User: How can a small protein grip a site made largely of loops and short helices, where nonpolar side chains lie among exposed backbone groups and a few charges? The target is a family 2 glycosyl transferase from Mesotoga, possibly just one domain, and the binder is an 87-residue minibinder.

Target sequence: MYICLVVEDVLSEYTVRKILSEVRPDLTVKTVYKNGGFGYIKSNVKRFWKASQQIPFVVLADLDNEICAPSRVLNWLGFIPCTGRFVFRIAVHETESMLMADRGSFSDFLGISERLVPKDPDILLDPKEKLLSLVKRSKKRSLKEDILPSAGKHVTVGPAYNSSLAKYVLEFWNPQRAAGCSASLQKAIRALESLE

Starting binder: MSEENRKELKKLADRLYLLMKKYPGSTFNVVVEAGKKTADVFVDGVKKLTVEFEKIDDDMAQQVINMVKMFKDHYGVNISVEYKPLN

The two are predicted to dock like this:
């Protein structure tokens, strides 16, 4: 069965693809929409919903300032669609929380002690900041150069941030292990398992 | 859906979210009653919230049903909905 993905960036794409490969190997991703991030998703969400009548859509978007996911959907679409073919999932935590939730794999990837990795990444106020702080503890110079921002530049992440973490997702990260430390990821997995 | 009903549906969603945070692990029931134009939220059998709509037809009731399903799927809330249409 074919589906379409709507995500904000390449790291989110690979994360969702890894989850789907584990829990819905029967699904084939036909198209990925990731152009322009949050603003692009908001501007096109009605088109995605209409298209979902023909092919299921999985939309991963941030909550931002809305109180809850149904309010976000209602604000963006003007109604709340029937679920099943249109999975509108709000990331409760940034993708970085999901990646750190497989604590053994993440610590192995960085070459750091597992005890440094948060036991409950869902409660982190700034998961990206925490991830970067753990990378600073790594002795792997190439990872640090790829992921960490350069001193004196007005950037928040390194030049190969997304591609390096995508490699972690593909080669190390296990979504079922990560779900053991993340209730929000457990719920995301169950929503994808129920996709009609 | 009218603008007024959209505002009330959003109010229901926001208030339901706050209730589910206040009462984690509780059983939630939503009763949509067309004759009264209300959606009532019960927590463990006790009514905690009422939202009044301009009117409730089958399409508006379906919106509440879709909202309840989204709460169940997204947040894992133990929640049900019952619709009582006009006689």
């Amino acid at each position: 069965m074919y589906i379409c993905l709507v995500v904000e960036d390449v790291l989110s794409e690979y994360t969702v693809r890894k989850i789907l490969s584990e829990v819905r190997p029967d699904l084939t991703v036909k198209t990925v929409y990731k152009n322009g991030g949050f603003g692009y998703i908001k501007s096109n969400v009605k088109r995605f919903w209409k298209a979902s009548q023909q092919i299921p859509f999985v939309v991963l978007a941030d909550l931002d300032n809305e109180i809850c996911a149904p309010s976000r959907v209602l604000n963006w679409l003007g109604f709340i669609p029937c679920t099943g073919r249109f999975v509108f999932r709000i990331a409760v935590h940034e993708t970085e929380s999901m990646l750190m939730a497989d604590r053994g794999s993440f610590s192995d990837f960085l070459g750091i002690s597992e005890r440094l990795v948060p036991k409950d990444p869902d409660i982190l106020l700034d998961p990206k900041e925490k991830l970067l702080s753990l990378v600073k503890r790594s002795k792997k110079r190439s990872l640090k150069e790829d992921i960490l921002p350069s001193a004196g530049k007005h950037v928040t992440v390194g030049p190969a941030y997304n591609s390096s973490l995508a490699k972690y997702v593909l080669e190390f990260w296990n979504p079922q292990r990560a779900a053991g430390c993340s209730a929000s990821l457990q719920k995301a997995i169950r929503a994808l398992e129920s996709l009609e | 859906m009218s603008e007024e009903n959209r505002k009330e549906l959003k109010k229901l969603a926001d208030r339901l979210y706050l209730l589910m945070k206040k009462y984690p692990g509780s059983t939630f029931n939503v009763v949509v009653e067309a004759g009264k134009k209300t959606a009532d939220v019960f927590v463990d059998g006790v009514k905690k919230l009422t939202v009044e709509f301009e009117k409730i037809d089958d399409d508006m009731a379906q919106q509440v049903i879709n909202m309840v399903k989204m709460f169940k799927d997204h947040y894992g809330v133990n929640i049900s909905v019952e619709y009582k249409p006009l006689n």

Reply: It has to cover the nonpolar surface while offering hydrogen bonds to the polar groups it shields from water. All structures and outcomes here are computed predictions, not measurements.

At the start, the binder's first helix lies along target Ile67, Ser71 and Leu74, with a salt bridge from binder Lys10 to target Glu66. Its second helix runs from target Phe79 and Ile80 past Pro70 to the strand holding Arg89 and Ile90. The loop that follows meets target Cys68, Ala69 and Lys187. Each trial edits the best design so far, the template, and is compared with it.

User: Is the V46K variant predicted to bind more strongly?

Reply: No, it appears comparable, so the template stays. Binder position 46 lies on the third strand, where neither valine nor lysine keeps contact with the target.

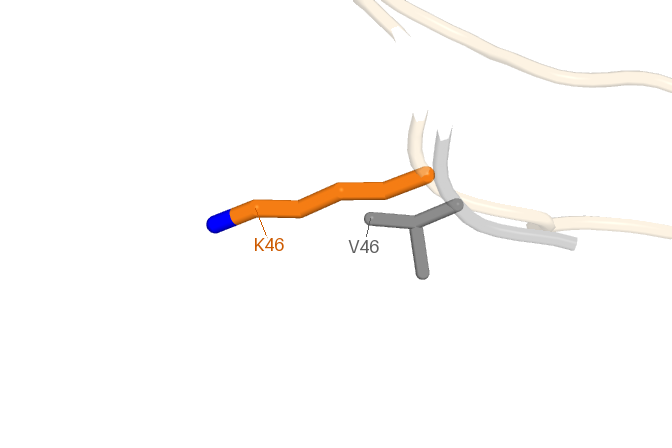
V46K has no target residue near enough to draw; close-ups show old side chains in gray, new ones in orange and target residues in blue. Dashes in these pictures mark polar contacts in a single prediction; the discussion ignores those that don't recur across predictions.

User: What consequence does A13G+F71Y have?

Reply: Predicted binding becomes weaker. In the binder's first helix, Ala13 grazes target Cys68, Pro70 and Ser71, whereas glycine grazes only Cys68. In the second, Tyr71 rests on target Pro70 as phenylalanine does, and binder Met67 gains contact there. Glycine may destabilize the helix, or the added hydroxyl may suit the proline poorly; the trial cannot separate these.

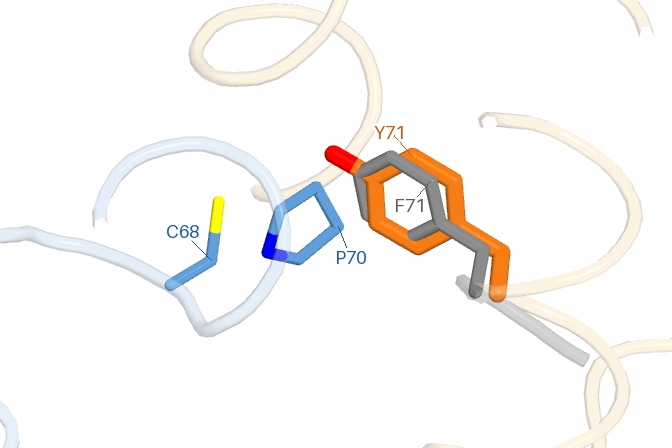
F71Y is shown with target Cys68 and Pro70.

User: Does K10Q+M67Q leave predicted binding unchanged?

Reply: No, it is predicted to fall sharply, and no reliable bound arrangement emerges. The edits remove the charge that pairs binder Lys10 with target Glu66 and put a polar amide where binder Met67 covers target Ile80. Either could be costly.

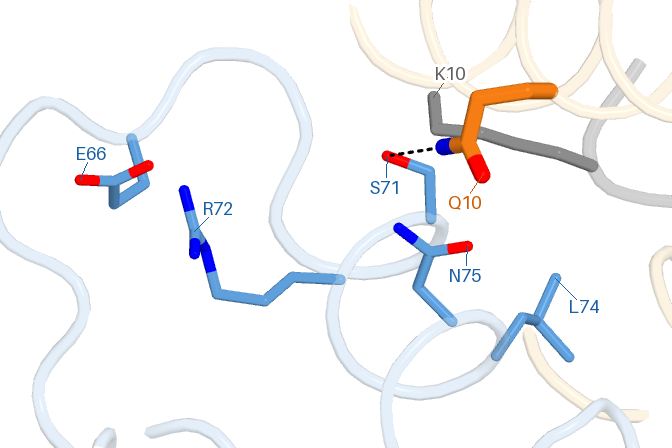
K10Q is shown with target Glu66, Ser71, Leu74 and Asn75.

User: Is N66R+M67Y something I'd regret ordering?

Reply: Probably; modelled binding gets worse. On the binder's second helix, Arg66 keeps asparagine's hydrogen bond to the target Ile80 backbone and adds contact with Cys82, while binder Tyr67 reaches target Pro70 as well as Ile80. Farther along, the backbone bond to target Arg89 passes from binder His74 to Asp73, and binder Tyr75 loses its bond to target Lys187. The bulkier pair may shift how the helix sits.

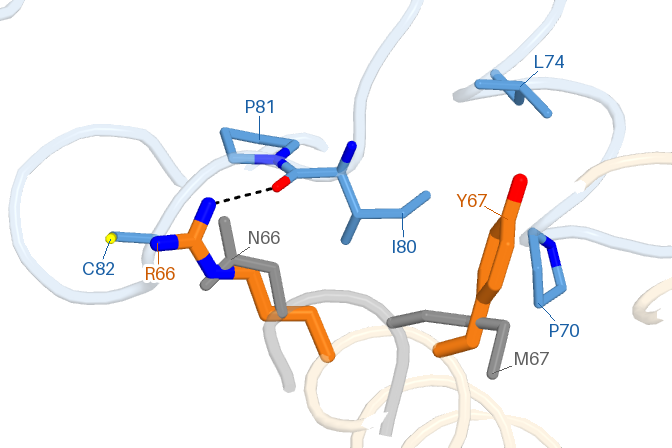
N66R+M67Y is shown with target Pro70, Ile80, Pro81 and Cys82.

User: I only have budget for predicted improvements. Does Y75W qualify?

Reply: It doesn't; computed binding goes down. Binder Tyr75, just past the second helix, lies against target Cys68 and Ala69 and hydrogen-bonds to the Ala69 backbone. Tryptophan touches target Cys68 and Pro70 but loses that bond and the backbone bond to target Lys187. This suggests that tyrosine's shape and hydroxyl fit better than a larger ring.

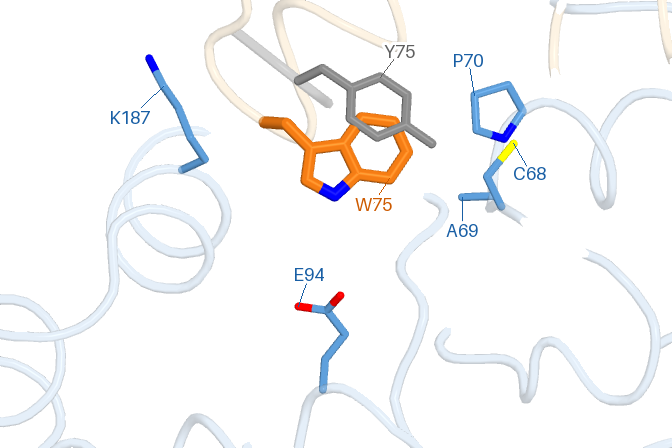
Y75W is shown with target Cys68, Ala69, Pro70 and Lys187.

User: Is Q63Y predicted to bind more strongly?

Reply: No, it appears comparable. Binder Gln63, on the second helix, touches target Phe79 and hydrogen-bonds to the Ile80 backbone. Tyrosine keeps only the Phe79 contact, while binder Met70 gains target Ala69. The lost bond seems dispensable, or compensated.

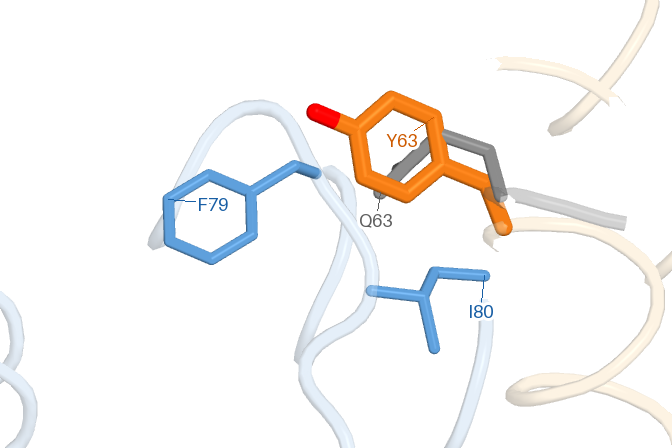
Q63Y is shown with target Phe79 and Ile80.

User: What does F71M+K72I do?

Reply: Predicted binding becomes stronger, and this variant becomes the template. Binder Met71 sits on target Pro70 as phenylalanine does, and neither lysine nor isoleucine at binder position 72 has a lasting target contact.

The contacts change around them. Binder Met67 gains target Pro70, binder Tyr75 gains target Val92 but loses its bond to Lys187, and the backbone bond to target Arg89 moves from binder His74 to Asp73. Flexible methionine may let the second helix settle better, but neither edit can be credited alone.

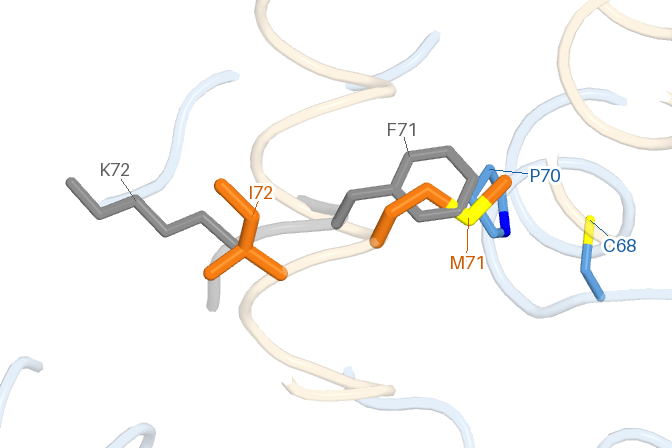
F71M+K72I is shown with target Cys68 and Pro70.

User: Does E33D leave predicted binding unchanged?

Reply: Yes, the prediction is about the same. Binder position 33 is on the first strand, and neither the longer nor the shorter acid engages the target.

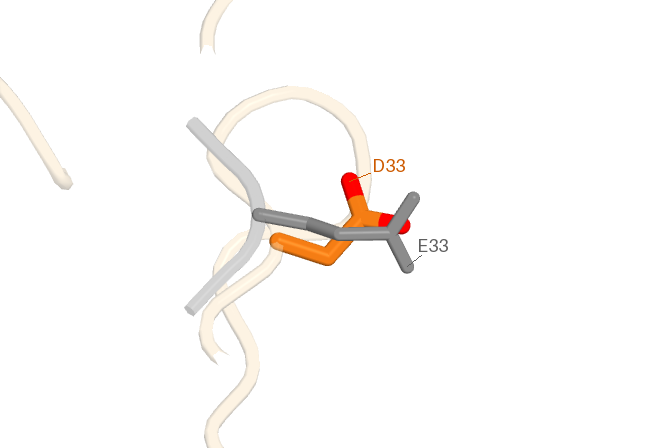
E33D is shown with no target residue close enough to draw.

User: Would I regret ordering H74V+Y75L?

Reply: Probably; binding is predicted to worsen. Binder His74, ending the second helix, nestles against target Ala69, Arg89 and Ile90 and hydrogen-bonds to the Ile90 backbone; valine only brushes this area. Binder Leu75 makes a backbone bond to target Lys187 but gives up tyrosine's packing and its bond to target Ala69. Neither new side chain can hydrogen-bond, which plausibly contributes to the loss.

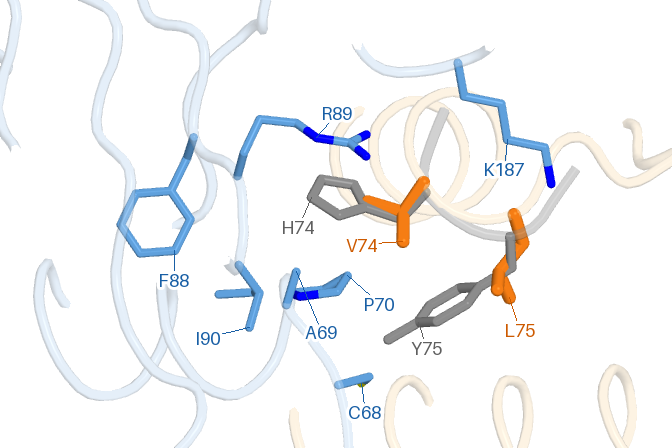
H74V+Y75L is shown with target Cys68, Ala69, Arg89, Ile90 and Lys187.

User: Does G76D qualify for my improvements-only budget?

Reply: It qualifies; predicted binding goes up, and G76D joins F71M+K72I in the template. Like glycine, aspartate at this binder loop position only skims target Lys187. Elsewhere, binder Ile72 gains a backbone bond to that lysine, binder His74 reaches target Val92, and binder Arg6 meets target Gly78. The acid may attract the lysine or reshape the loop, although no salt bridge appears.

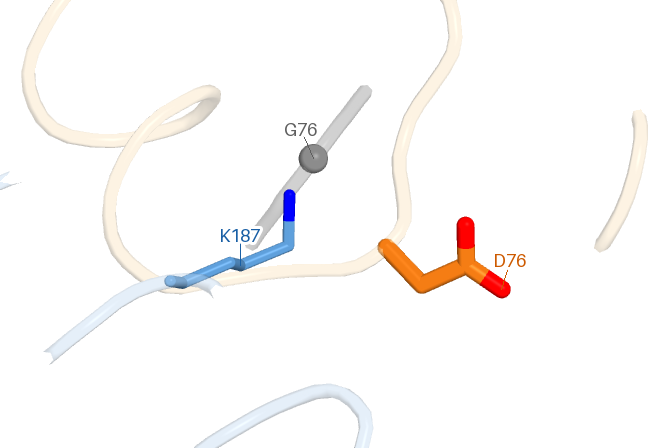
G76D is shown with target Lys187.

User: Is K10L predicted to bind more strongly?

Reply: No, it is expected to bind more weakly. On the binder's first helix, leucine keeps contact with target Ser71 and adds Leu74 and Asn75, but loses lysine's salt bridge to Glu66. Extra nonpolar contact apparently cannot replace a positive side chain here.

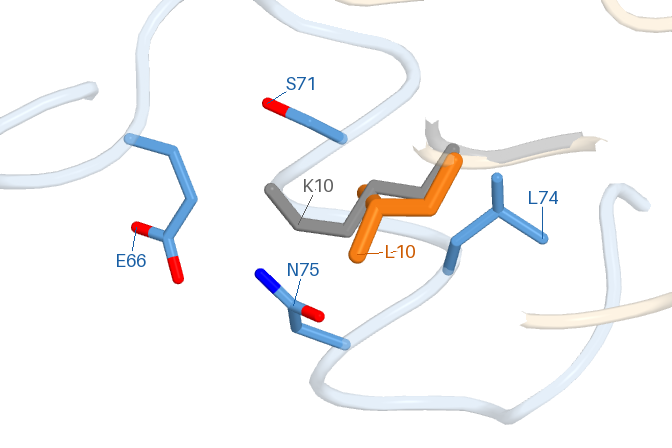
K10L is shown with target Glu66, Ser71, Leu74 and Asn75.

User: What consequence does L9M have?

Reply: Essentially none; modelled binding is unchanged. Leucine and methionine at this first-helix position both lean on target Leu74, so either nonpolar side chain seems to serve.

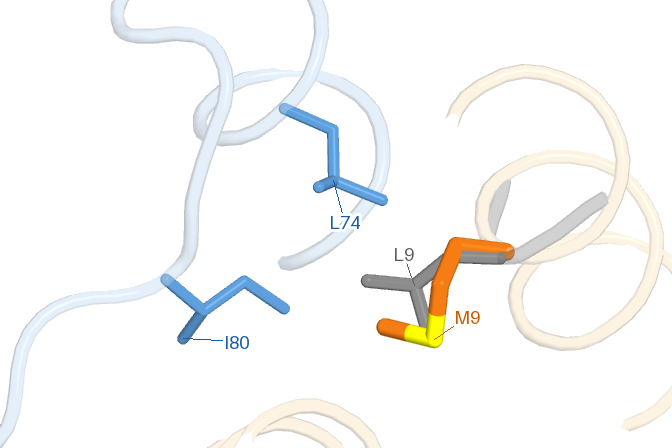
L9M is shown with target Leu74 and Ile80.

User: Does K10R leave predicted binding where it is?

Reply: Yes, it is computed to be about the same. Binder Arg10 lies against target Leu74, without lysine's Ser71 contact or salt bridge to Glu66. Since leucine also lacks that bridge and fares worse, positive charge or polarity may matter more than the specific pairing.

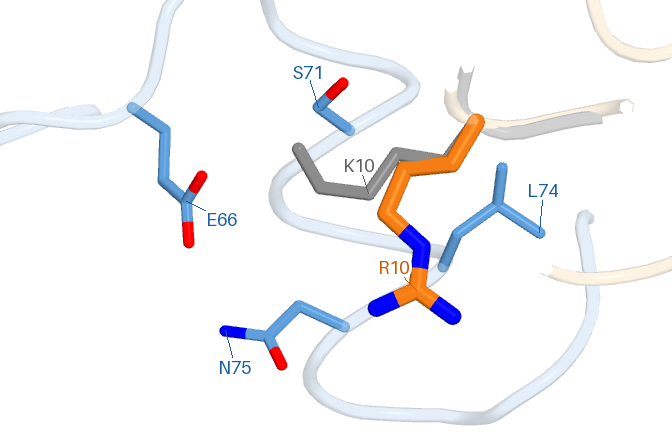
K10R is shown with target Glu66, Ser71, Leu74 and Asn75.

User: Is N66D+M71Y an order I'd regret?

Reply: Probably; predicted binding gets far worse, and the binder cannot be placed with confidence. In the template, binder Asn66 hydrogen-bonds to the target Ile80 backbone and binder Met71 covers target Pro70. Aspartate lacks asparagine's side-chain donor and brings charge to a largely nonpolar patch, while tyrosine is more rigid than methionine. Either or both may be responsible.

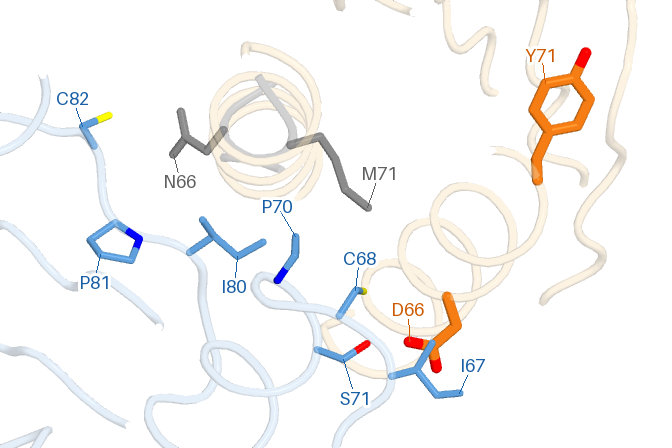
N66D+M71Y is laid onto the template's pose, with target Pro70, Ile80, Pro81 and Cys82.

User: With my budget limited to predicted gains, does R6M qualify?

Reply: It doesn't; computed binding is flat. Binder Arg6, early in the first helix, touches target Gly78. Methionine keeps that contact and adds target Leu74 without evident benefit, and the positive charge seems unnecessary.

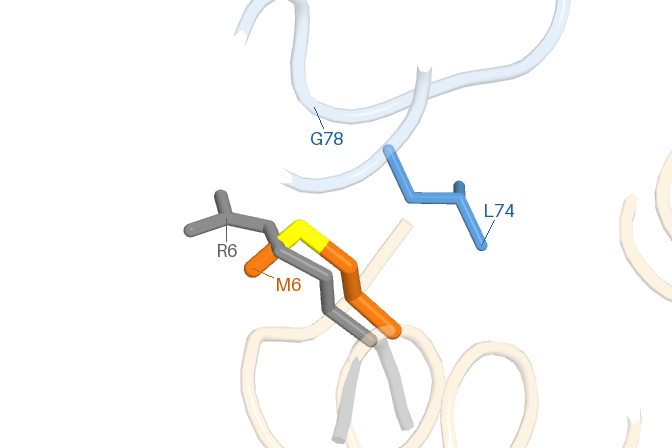
R6M is shown with target Leu74 and Gly78.

User: Is A13R+D73S predicted to bind more strongly?

Reply: No, it is predicted to bind far more weakly, with no trustworthy model of the complex. Binder Ala13 sits close to target Cys68, Pro70 and Ser71, where arginine may not fit. Binder Asp73 makes a backbone bond to target Arg89, which serine could in principle keep. Crowding is plausible, but neither edit is tested alone.

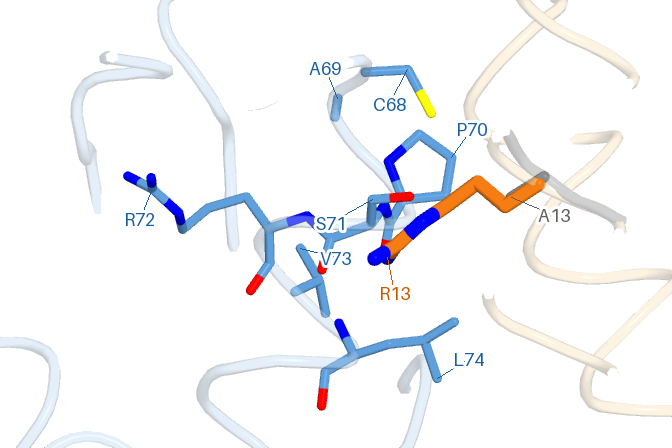
A13R is laid onto the template's pose, with target Cys68, Pro70, Ser71 and Leu74.

User: What follows from R6N+Q63R?

Reply: Predicted binding becomes much weaker, and the binder finds no dependable placement. In the template, binder Arg6 and Gln63 meet the target loop from Gly78 to Ile80. Each position tolerates another replacement, so losing the original side chains is an incomplete explanation, and the contacts leave the cause open.

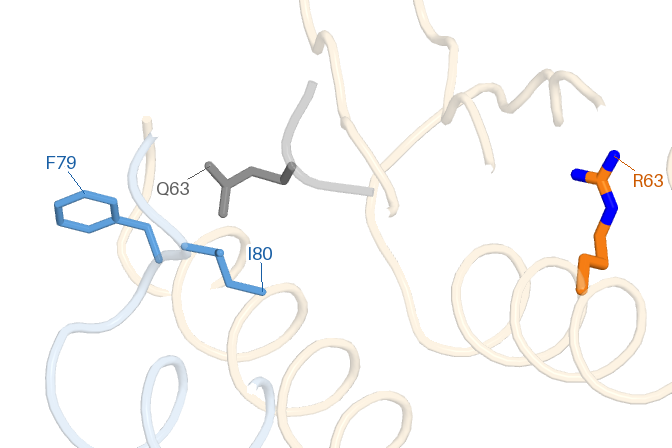
Q63R is laid onto the template's pose, with target Phe79 and Ile80.

User: Does H74Y leave predicted binding unchanged?

Reply: No, it is predicted to go down. Binder Tyr74 keeps histidine's contacts with target Ala69, Arg89 and Ile90 and even adds a hydrogen bond to the Phe88 backbone. However, it loses target Val92, while binder Met70 stops packing against target Ile80 and binder Tyr75 against target Ala69. The larger ring may gain its bond at the expense of its neighbors' fit.

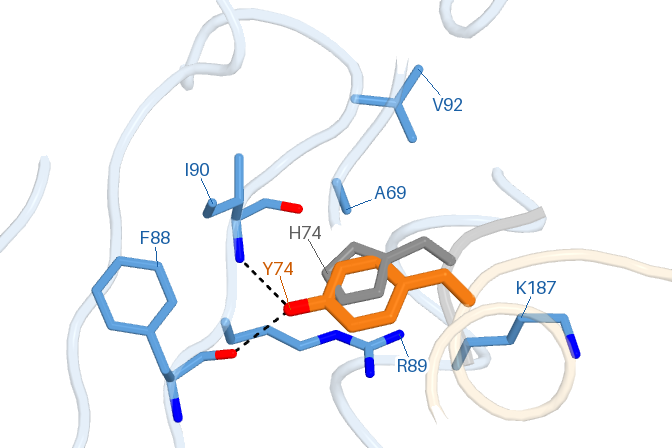
H74Y is shown with target Ala69, Phe88, Arg89, Ile90 and Val92.

User: Which design is best overall?

Reply: The template carrying F71M+K72I+G76D, which has a confidently modelled interface and is predicted to bind far better than the start.

Final binder: MSEENRKELKKLADRLYLLMKKYPGSTFNVVVEAGKKTADVFVDGVKKLTVEFEKIDDDMAQQVINMVKMMIDHYDVNISVEYKPLN

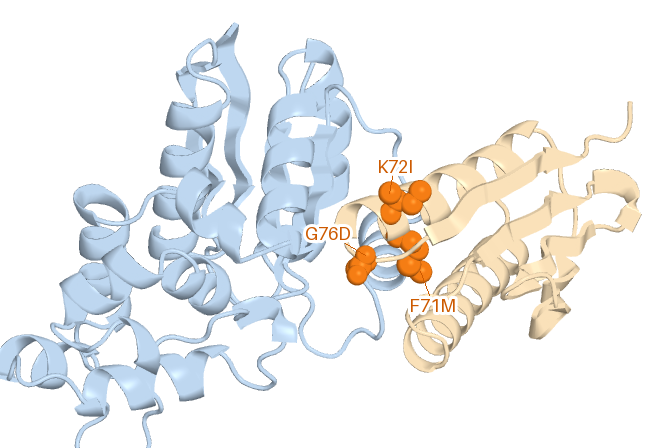
The whole final complex shows the target in pale blue and the binder in pale orange, with side chains changed from the start as orange spheres.

User: What does this target want from a binder?

Reply: The predictions favor a flexible nonpolar face on the second helix, with binder Met67, Met70 and Met71 covering the patch around target Pro70 and Ile80. Beside it, they favor side chains that hydrogen-bond to the target's backbone: binder Asn66, His74 and Tyr75 to target Ile80, Ile90 and Ala69, respectively. They also favor binder Asp76 near target Lys187, while binder Met71 and Ile72 are supported only as a pair.

On the binder's first helix, they favor lysine or arginine at position 10, accept leucine or methionine at 9, and suggest keeping alanine at 13. Binder Asp14 and Tyr17 contact target Ile67 but are untested.

The predictions argue against leucine at binder position 10 and larger rings at 74 or 75. Less certainly, because the edits come in pairs, they disfavor aliphatic residues at 74 and 75, charge at 66, glutamine or tyrosine at 67, tyrosine at 71, and R6N+Q63R. An added contact or hydrogen bond does not by itself bring better predicted binding.